The surface this antibody covers is a patch of strands and adjoining loops, where exposed hydrophobic side chains lie among charged ones. It belongs to a DUF3006 domain-containing protein from Halalkalibacter oceani.

Target sequence: MKAVIDRIVDQAFVVLLVGTEEKEMIFPKEAFSFPVKEGLQLDIELAGDQLLRAKKADTPNKADPLERLRKRQHSRYKRKER

Starting antibody Fv: VH: QVQLVQSGAEVKKPGASVKVSCKASGYTFSNGLLSWVRQAPGQGLEWMGVIIGSDATRYAQKLQGRVTMTTDTSTSTAYMELRSLRSDDTAVYYCARYKRNADAVWGQGTTVTVSS VL: DIQMTQSPSSLSASVGDRVTITCRASEDISKYLSWYQQKPGKAPKLLIYAASKLQTGVPSRFSGSGSGTDFTLTISSLQPEDFATYYCQQTYQRSTFGQGTKLEIK

Structure prediction before any mutation:
């Protein structure tokens, strides 16, 4: 499934926005086998709250960047999401 | 609605320990950030550390070795324990949660007084 | 640790004034900077996150700017309820707060 790195907290904790619903999930930086930075697009595998696998996506913003931006603004208006 | 309710005020002697609780309602601890911040009388805010989910922690350098942050997910309660108390540990202690920017929520604070 | 230096430490202003408070980081923290308001006896309240994004429910007279090491909080027209102490916070690495700026009524 698709995710994007939204931010990195304390240089140690990676906050992902997961899927088209942009569910916030947080993982230690060590769970990633590659350098992480804000905005990096990922393909991930989950088991519940556990990150099984993550890799850089081949096509950045493939999940419709305009639609993702509109969803963030809508969620922010109704609930304010980070 | 997310709320954080902290344990009551404490008076301690130097060398003792204190354990402050922070009970959450309206959300689940298992996948979020919880910070602990303290404020000495008349002073600024001091970050103490952060716990992520149930067990990942990062502490302020000056407190490393004296502080332990934990959670009990069955009771939705976080704990901060500070050991080997000194008089300059006298402060109001806050727990704080900010998930999804709109829910930047602080506990009411817990006054800890350390005096001989 | 990353040191956060606020300026000024205190200031006096009148209702309707434009106020600017600055925060300087000892190293590049990108946009990982938040601003808080605190009134006596109360927990801090988040105003601005990610350097410039306004928290829900915060009046639009508050704005934030900056990236890297230099950051600014601006209150465009002071209201009576804005007299408080303001803190910046970096969350880039082992979070730290600025020392605070006390804003008093003139």
């Amino acid at each position: 499934m698709k995710a994007v790195i939204d931010r990195i907290v304390d240089q140690a904790f990676v906050v992902l926005l997961v899927g088209t619903e942009e569910k916030e999930m947080i993982f230690p930086k060590e769970a990633f086998s590659f350098p992480v930075k804000e905005g990096l697009q990922l393909d991930i595998e989950l088991a519940g709250d556990q990150l099984l696998r993550a890799k850089k996506a081949d096509t950045p913003n493939k999940a419709d960047p305009l639609e993702r931006l509109r969803k963030r603004q809508h969620s922010r208006y109704k609930r304010k999401e980070r | 609605q997310v709320q954080l309710v902290q344990s009551g005020a404490e008076v301690k002697k130097p060398g003792a320990s204190v354990k402050v609780s922070c009970k959450a309602s309206g959300y689940t601890f298992s996948n979020g950030l919880l910070s602990w911040v303290r404020q000495a009388p008349g002073q600024g805010l001091e970050w103490m550390g952060v716990i992520i989910g149930s067990d990942a922690t990062r502490y302020a350098q000056k407190l490393q070795g004296r502080v332990t942050m934990t959670t009990d997910t069955s009771t939705s309660t976080a704990y901060m324990e500070l050991r080997s108390l000194r008089s300059d540990d006298t402060a109001v202690y806050y727990c704080a949660r900010y998930k999804r920017n709109a829910d930047a929520v602080w506990g009411q604070g817990t006054t800890v007084t350390v005096s001989s | 640790d990353i040191q956060m230096t606020q300026s000024p430490s205190s200031l006096s202003a009148s209702v309707g004034d434009r106020v600017t408070i600055t925060c300087r980081a000892s190293e590049d923290i990108s946009k990982y900077l938040s601003w808080y308001q605190q009134k006596p006896g109360k927990a801090p309240k988040l105003l601005i996150y990610a350097a410039s994004k306004l928290q829900t429910g915060v009046p639009s007279r508050f704005s934030g700017s900056g990236s890297g090491t230099d950051f600014t909080l601006t209150i465009s027209s002071l209201q009576p309820e804005d007299f408080a102490t303001y803190y910046c916070q970096q969350t880039y690495q082992r979070s730290t707060f600025g020392q605070g700026t006390k804003l008093e009524i003139k």

All structures and binding changes here are computational predictions, not observations. Numbering is sequential along each chain, and each variant is built on and compared with the parent, the best design so far.

We begin with heavy-chain D103W, in CDR-H3, where the aspartate makes no steady target contact. Predicted affinity stays about level with the parent's, so the parent stands. The tryptophan only grazes target V9. The pose shifts, adding packing on target F13 and F27 but losing light-chain R94's hydrogen bond and heavy-chain R58's salt bridge to target D10. These changes may cancel.

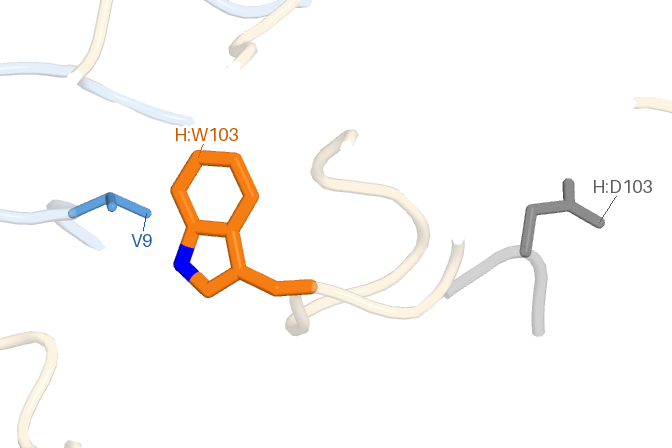
Heavy-chain D103W near target V9, with the old binder laid onto the new pose, the old side chain in gray, the new in orange and target residues in blue. Each close-up shows one of several predicted models, with close polar atoms joined by dashes; the text goes by what most predictions agree on, which may be fewer bonds.

Heavy-chain Y98R+K99S alters the same loop. Y98 has no steady contact, while K99 packs against target E24. The modelled hold on the target loosens, and the pair is dropped. No reliable pose emerges. Removing a lysine beside an acid may hurt, but neither mutation is tested alone.

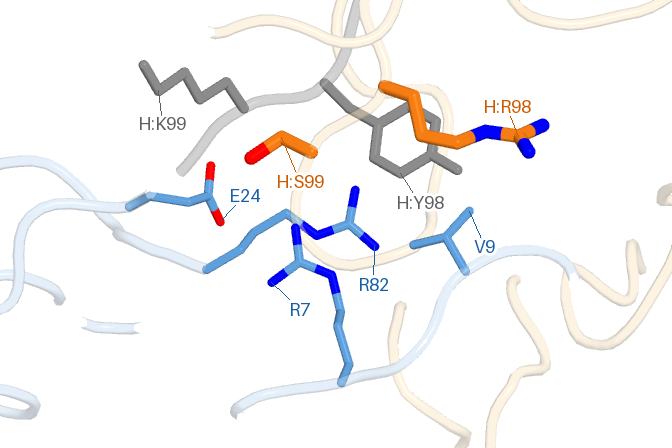
Heavy-chain Y98R+K99S laid onto the parent's pose, with target R7, V9, E24 and R82.

Light-chain R94F changes a CDR-L3 residue whose backbone hydrogen-bonds to target D10. In the prediction, this variant underperforms the parent and is set aside. Its placement is uncertain, though a rigid, hydrophobic ring may be a poor neighbor for the acidic loop.

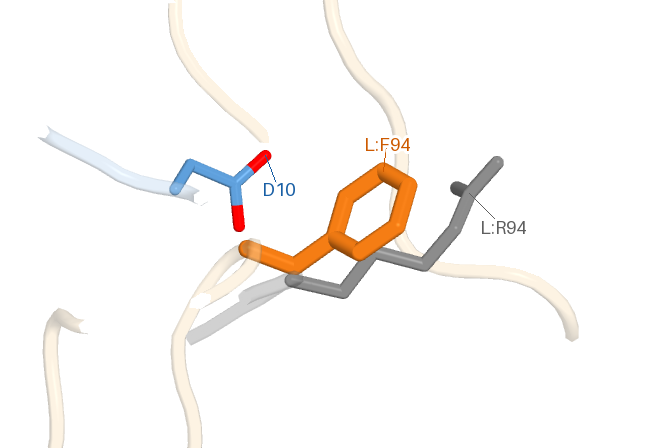
Light-chain R94F laid onto the parent's pose, with target D10.

Nearby, light-chain Y92K replaces a tyrosine that packs on target Q11 and makes backbone-to-backbone hydrogen bonds with D10 and Q11. The computed binding outlook is likely negative, so tyrosine stays. Again the model finds no dependable pose. Lysine has the same backbone groups, which suggests that the ring matters, perhaps by steadying the loop against Q11.

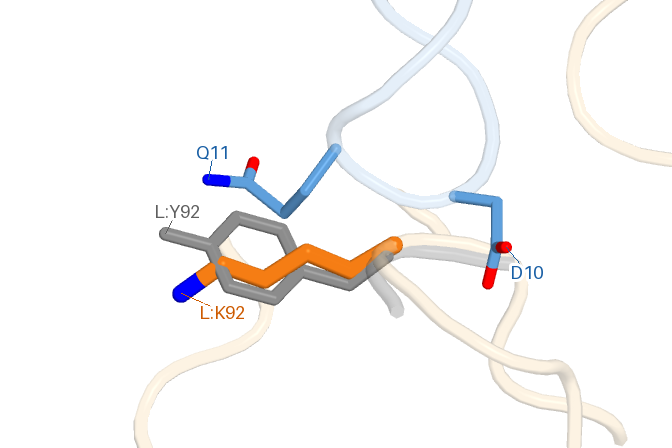
Light-chain Y92K laid onto the parent's pose, with target D10 and Q11.

Heavy-chain L33F + light-chain T91V changes both chains. L33, in CDR-H1, packs on target V9 and I26, while T91, in CDR-L3, brushes target I8 and D10. Predicted affinity falls, and neither mutation is kept. With no trustworthy pose, we cannot tell whether the larger ring, the lost hydroxyl or both are responsible.

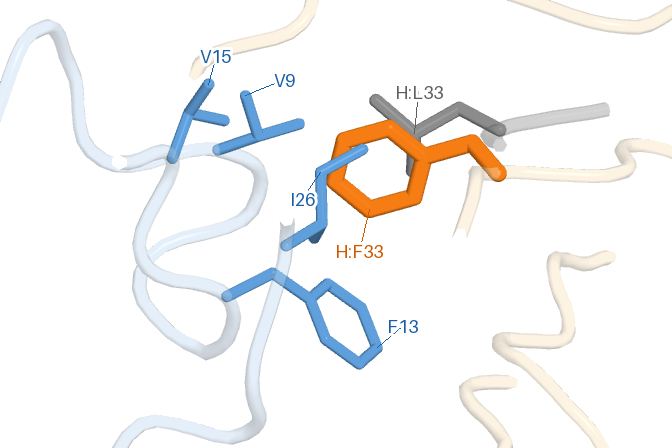
Heavy-chain L33F with target V9, F13, V15 and I26.

Heavy-chain R100Q neutralizes a CDR-H3 arginine that only skims target E24. The predicted hold is essentially unchanged, and the parent remains. In a shifted pose, the glutamine lightly touches target R7, and heavy-chain N101 gains a hydrogen bond to the backbone of target I8. The charge at position 100 seems dispensable.

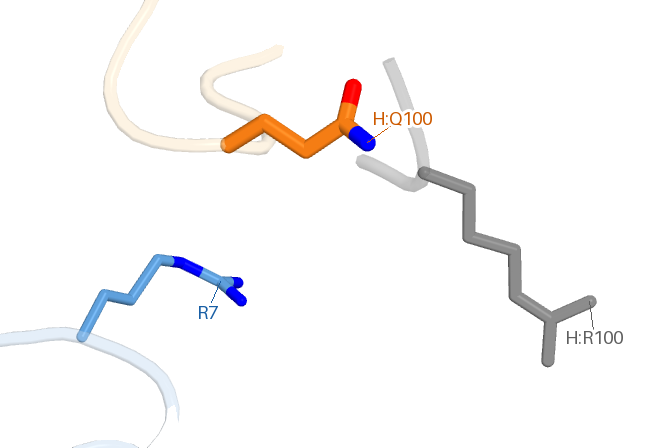
Heavy-chain R100Q near target R7, with the old binder laid onto the new pose.

Heavy-chain I52L moves the branch point of a CDR-H2 side chain that packs on target F13 and I26. This variant is predicted to outbind the parent and becomes the new parent. Leucine keeps those contacts and also reaches target F27 and P28. As the pose shifts, heavy-chain L33 and V50 pack on F13, although heavy-chain R58 loses its salt bridge to target D10. Branching farther from the backbone probably lets leucine cover this hydrophobic patch more fully.

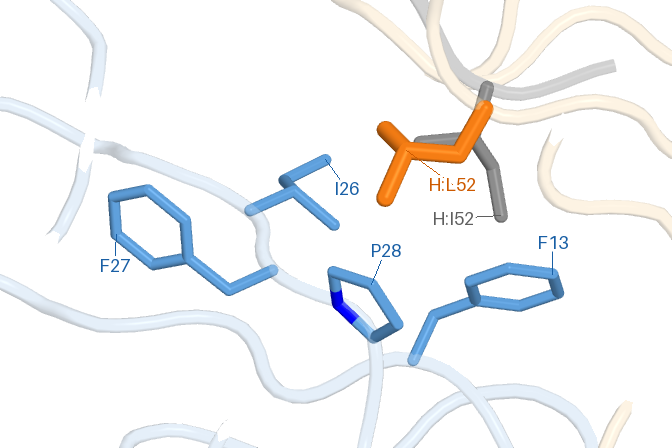
Heavy-chain I52L with target F13, I26, F27 and P28.

Light-chain R94S returns to the arginine whose backbone bonds to target D10. The computed outlook is likely neutral, so the mutation is not adopted. Serine makes the same backbone bond. The position apparently needs neither length nor positive charge, and the earlier phenylalanine may have been too rigid or too hydrophobic.

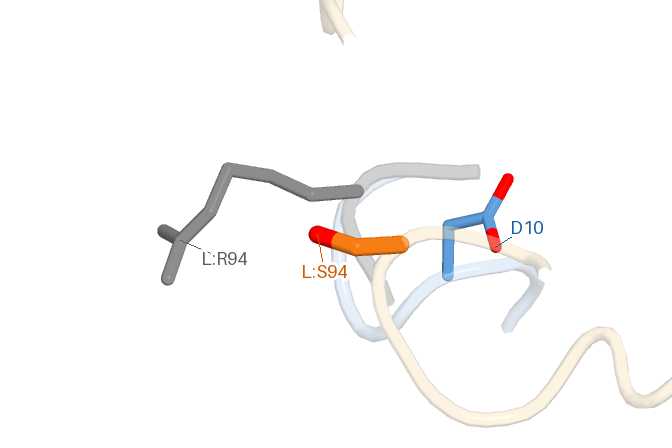
Light-chain R94S with target D10.

Heavy-chain L52Y puts an aromatic ring where leucine packs on target F13, I26, F27 and P28. Predicted affinity drops, and leucine stays. Tyrosine touches the same residues and hydrogen-bonds to the I26 backbone, while the shifted pose gives light-chain K31 a salt bridge with target E38. These extra contacts do not explain the loss, but the ring may fit the patch less comfortably.

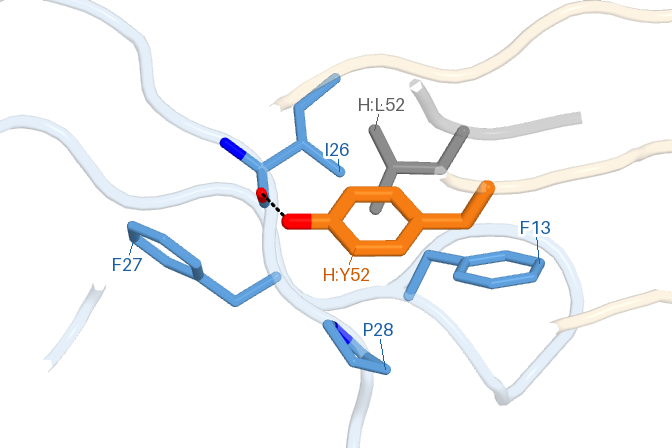
Heavy-chain L52Y with target F13, I26, F27 and P28.

Light-chain Y32F removes a hydroxyl in CDR-L1. The tyrosine packs on target R7 and I8 and hydrogen-bonds to E38 and the I8 backbone. The modelled hold weakens, so the parent is retained. Phenylalanine packs on R7 and E38 but cannot make those hydrogen bonds, and their loss is the likely cost.

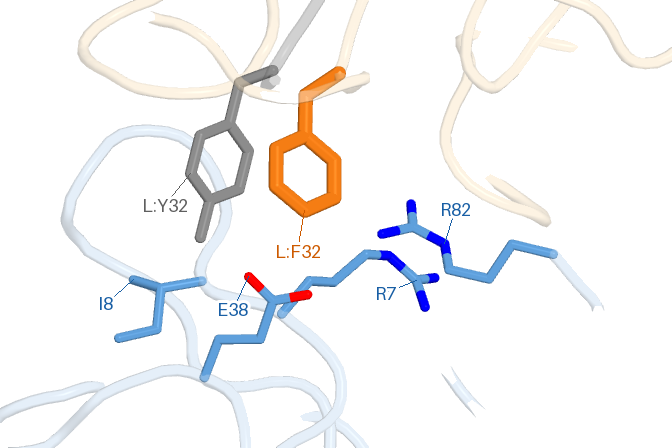
Light-chain Y32F with target R7, I8, E38 and R82.

Heavy-chain L52F again replaces the leucine lying on target F13, I26, F27 and P28. The variant is expected to bind less well than the parent and is discarded. Phenylalanine meets the same residues, while heavy-chain R100 comes near the like-charged target K23. Since both aromatics lose and leucine beats isoleucine, shape seems to matter more here than size.

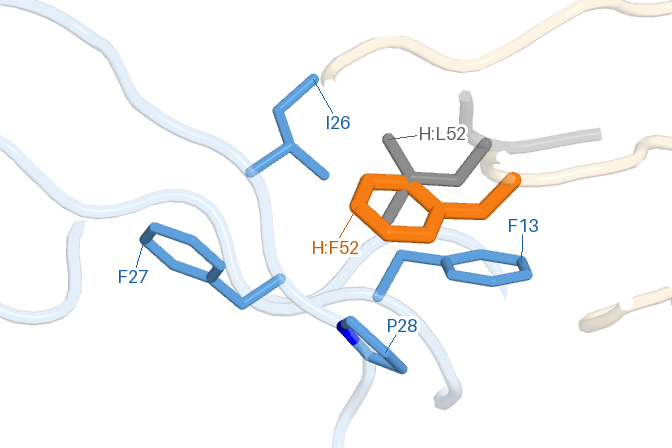
Heavy-chain L52F with target F13, I26, F27 and P28.

Light-chain K31D+Q93D introduces two acids. K31, in CDR-L1, has no steady contact, while Q93, in CDR-L3, packs on target Q11 and hydrogen-bonds to it. The predicted binding outlook is strongly positive, and this large gain makes the variant the parent. D31 forms a salt bridge with target R7, despite lying near the like-charged E38. D93 keeps the packing on Q11 without the hydrogen bond, and heavy-chain Y98 gains packing on target I26. The salt bridge is a plausible explanation, but we cannot divide the credit between the mutations.

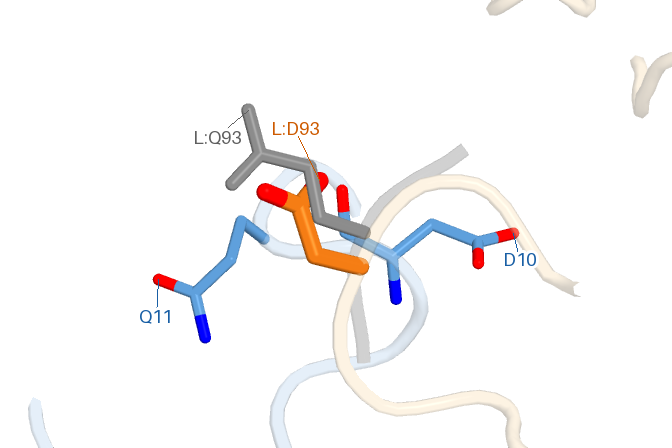
Light-chain Q93D with target D10 and Q11.

Light-chain S30T adds a methyl group to a CDR-L1 residue with no steady target contact. Computed affinity holds about level, and serine stays. Threonine makes no lasting contact either, so the methyl probably has nothing to pack against.

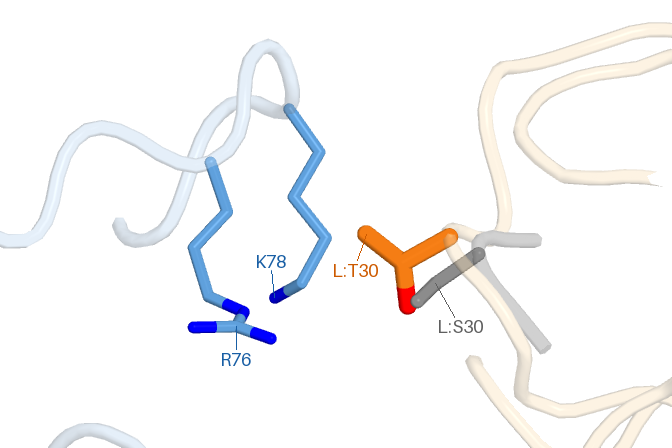
Light-chain S30T with target R76 and K78.

Heavy-chain G32S adds a side chain in CDR-H1, where the glycine has no steady target contact. The predicted hold tightens, and this variant becomes the parent. Serine does not engage the target, but its neighbors do. Heavy-chain S30 now packs on target D49, and heavy-chain N31 packs on target F27 and makes a backbone-to-backbone hydrogen bond with I26. Replacing a flexible glycine may settle the loop into a shape that suits the target strand.

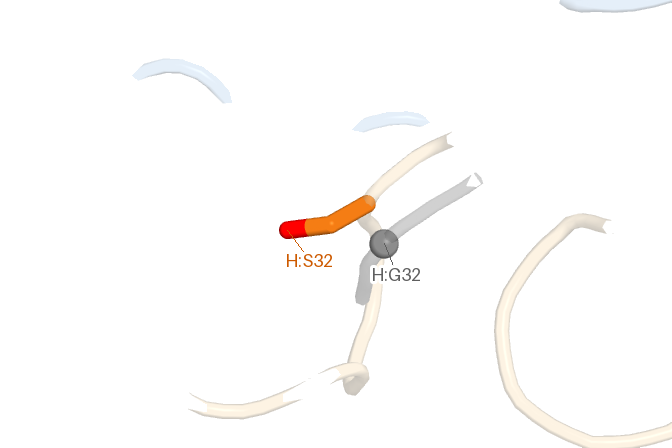
Heavy-chain G32S, with no target residue close enough to be drawn.

Heavy-chain Y98F+K99R makes two conservative changes in CDR-H3. In this parent, Y98 packs on target V9 and I26, and K99 only grazes target E24. The variant is predicted to underperform the parent and is not kept. F98 retains V9 but loses I26, R99 still hardly reaches E24, and heavy-chain N31 gains a hydrogen bond to the I26 backbone. The lost packing may matter, although neither mutation is isolated.

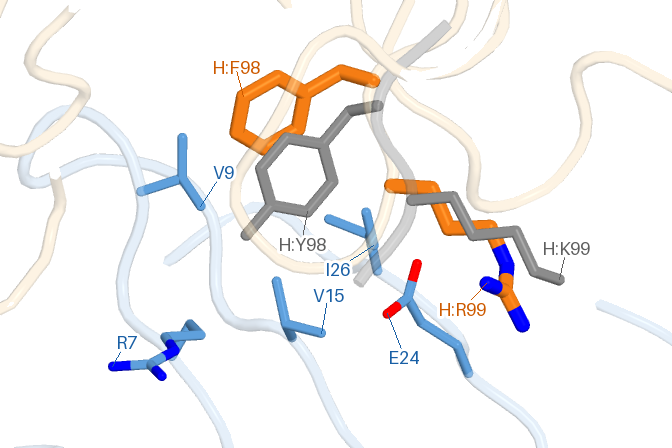
Heavy-chain Y98F+K99R with target R7, V9, V15, E24 and I26.

The best design overall carries heavy-chain G32S+I52L and light-chain K31D+Q93D. It is predicted to bind far better than the starting antibody, and its interface is modelled with confidence.

Final sequence: VH: QVQLVQSGAEVKKPGASVKVSCKASGYTFSNSLLSWVRQAPGQGLEWMGVILGSDATRYAQKLQGRVTMTTDTSTSTAYMELRSLRSDDTAVYYCARYKRNADAVWGQGTTVTVSS VL: DIQMTQSPSSLSASVGDRVTITCRASEDISDYLSWYQQKPGKAPKLLIYAASKLQTGVPSRFSGSGSGTDFTLTISSLQPEDFATYYCQQTYDRSTFGQGTKLEIK

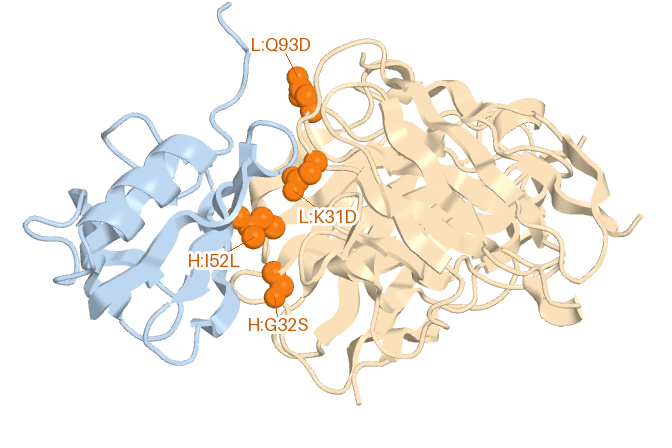
The whole final complex, with the target in pale blue, the binder in pale orange and side chains that differ from the start as orange spheres.

What does this target want from a binder? The predictions favor hydrophobic cover for its V9, F13, I26, F27 and P28, supplied by heavy-chain L33, V50, L52 and Y98, with leucine preferred at position 52. Beside that patch, they favor serine over glycine at heavy-chain 32, which seems to help S30 and N31 meet target D49 and the I26 backbone.

On the polar side, the predictions favor tyrosine at light-chain 32, with its hydroxyl available to target I8 and E38. They also favor aspartates at light-chain 31 and 93, tested only together, the former pairing with target R7. The target's D10 and Q11 loop is held largely by the backbone of light-chain residues 91 to 95, with tyrosine preferred to lysine at 92 and either arginine or serine accepted at 94.

The predictions argue against phenylalanine or tyrosine at heavy-chain 52, phenylalanine at light-chain 32 or 94, either tested replacement of the heavy-chain Y98 and K99 pair, and heavy-chain L33F combined with light-chain T91V.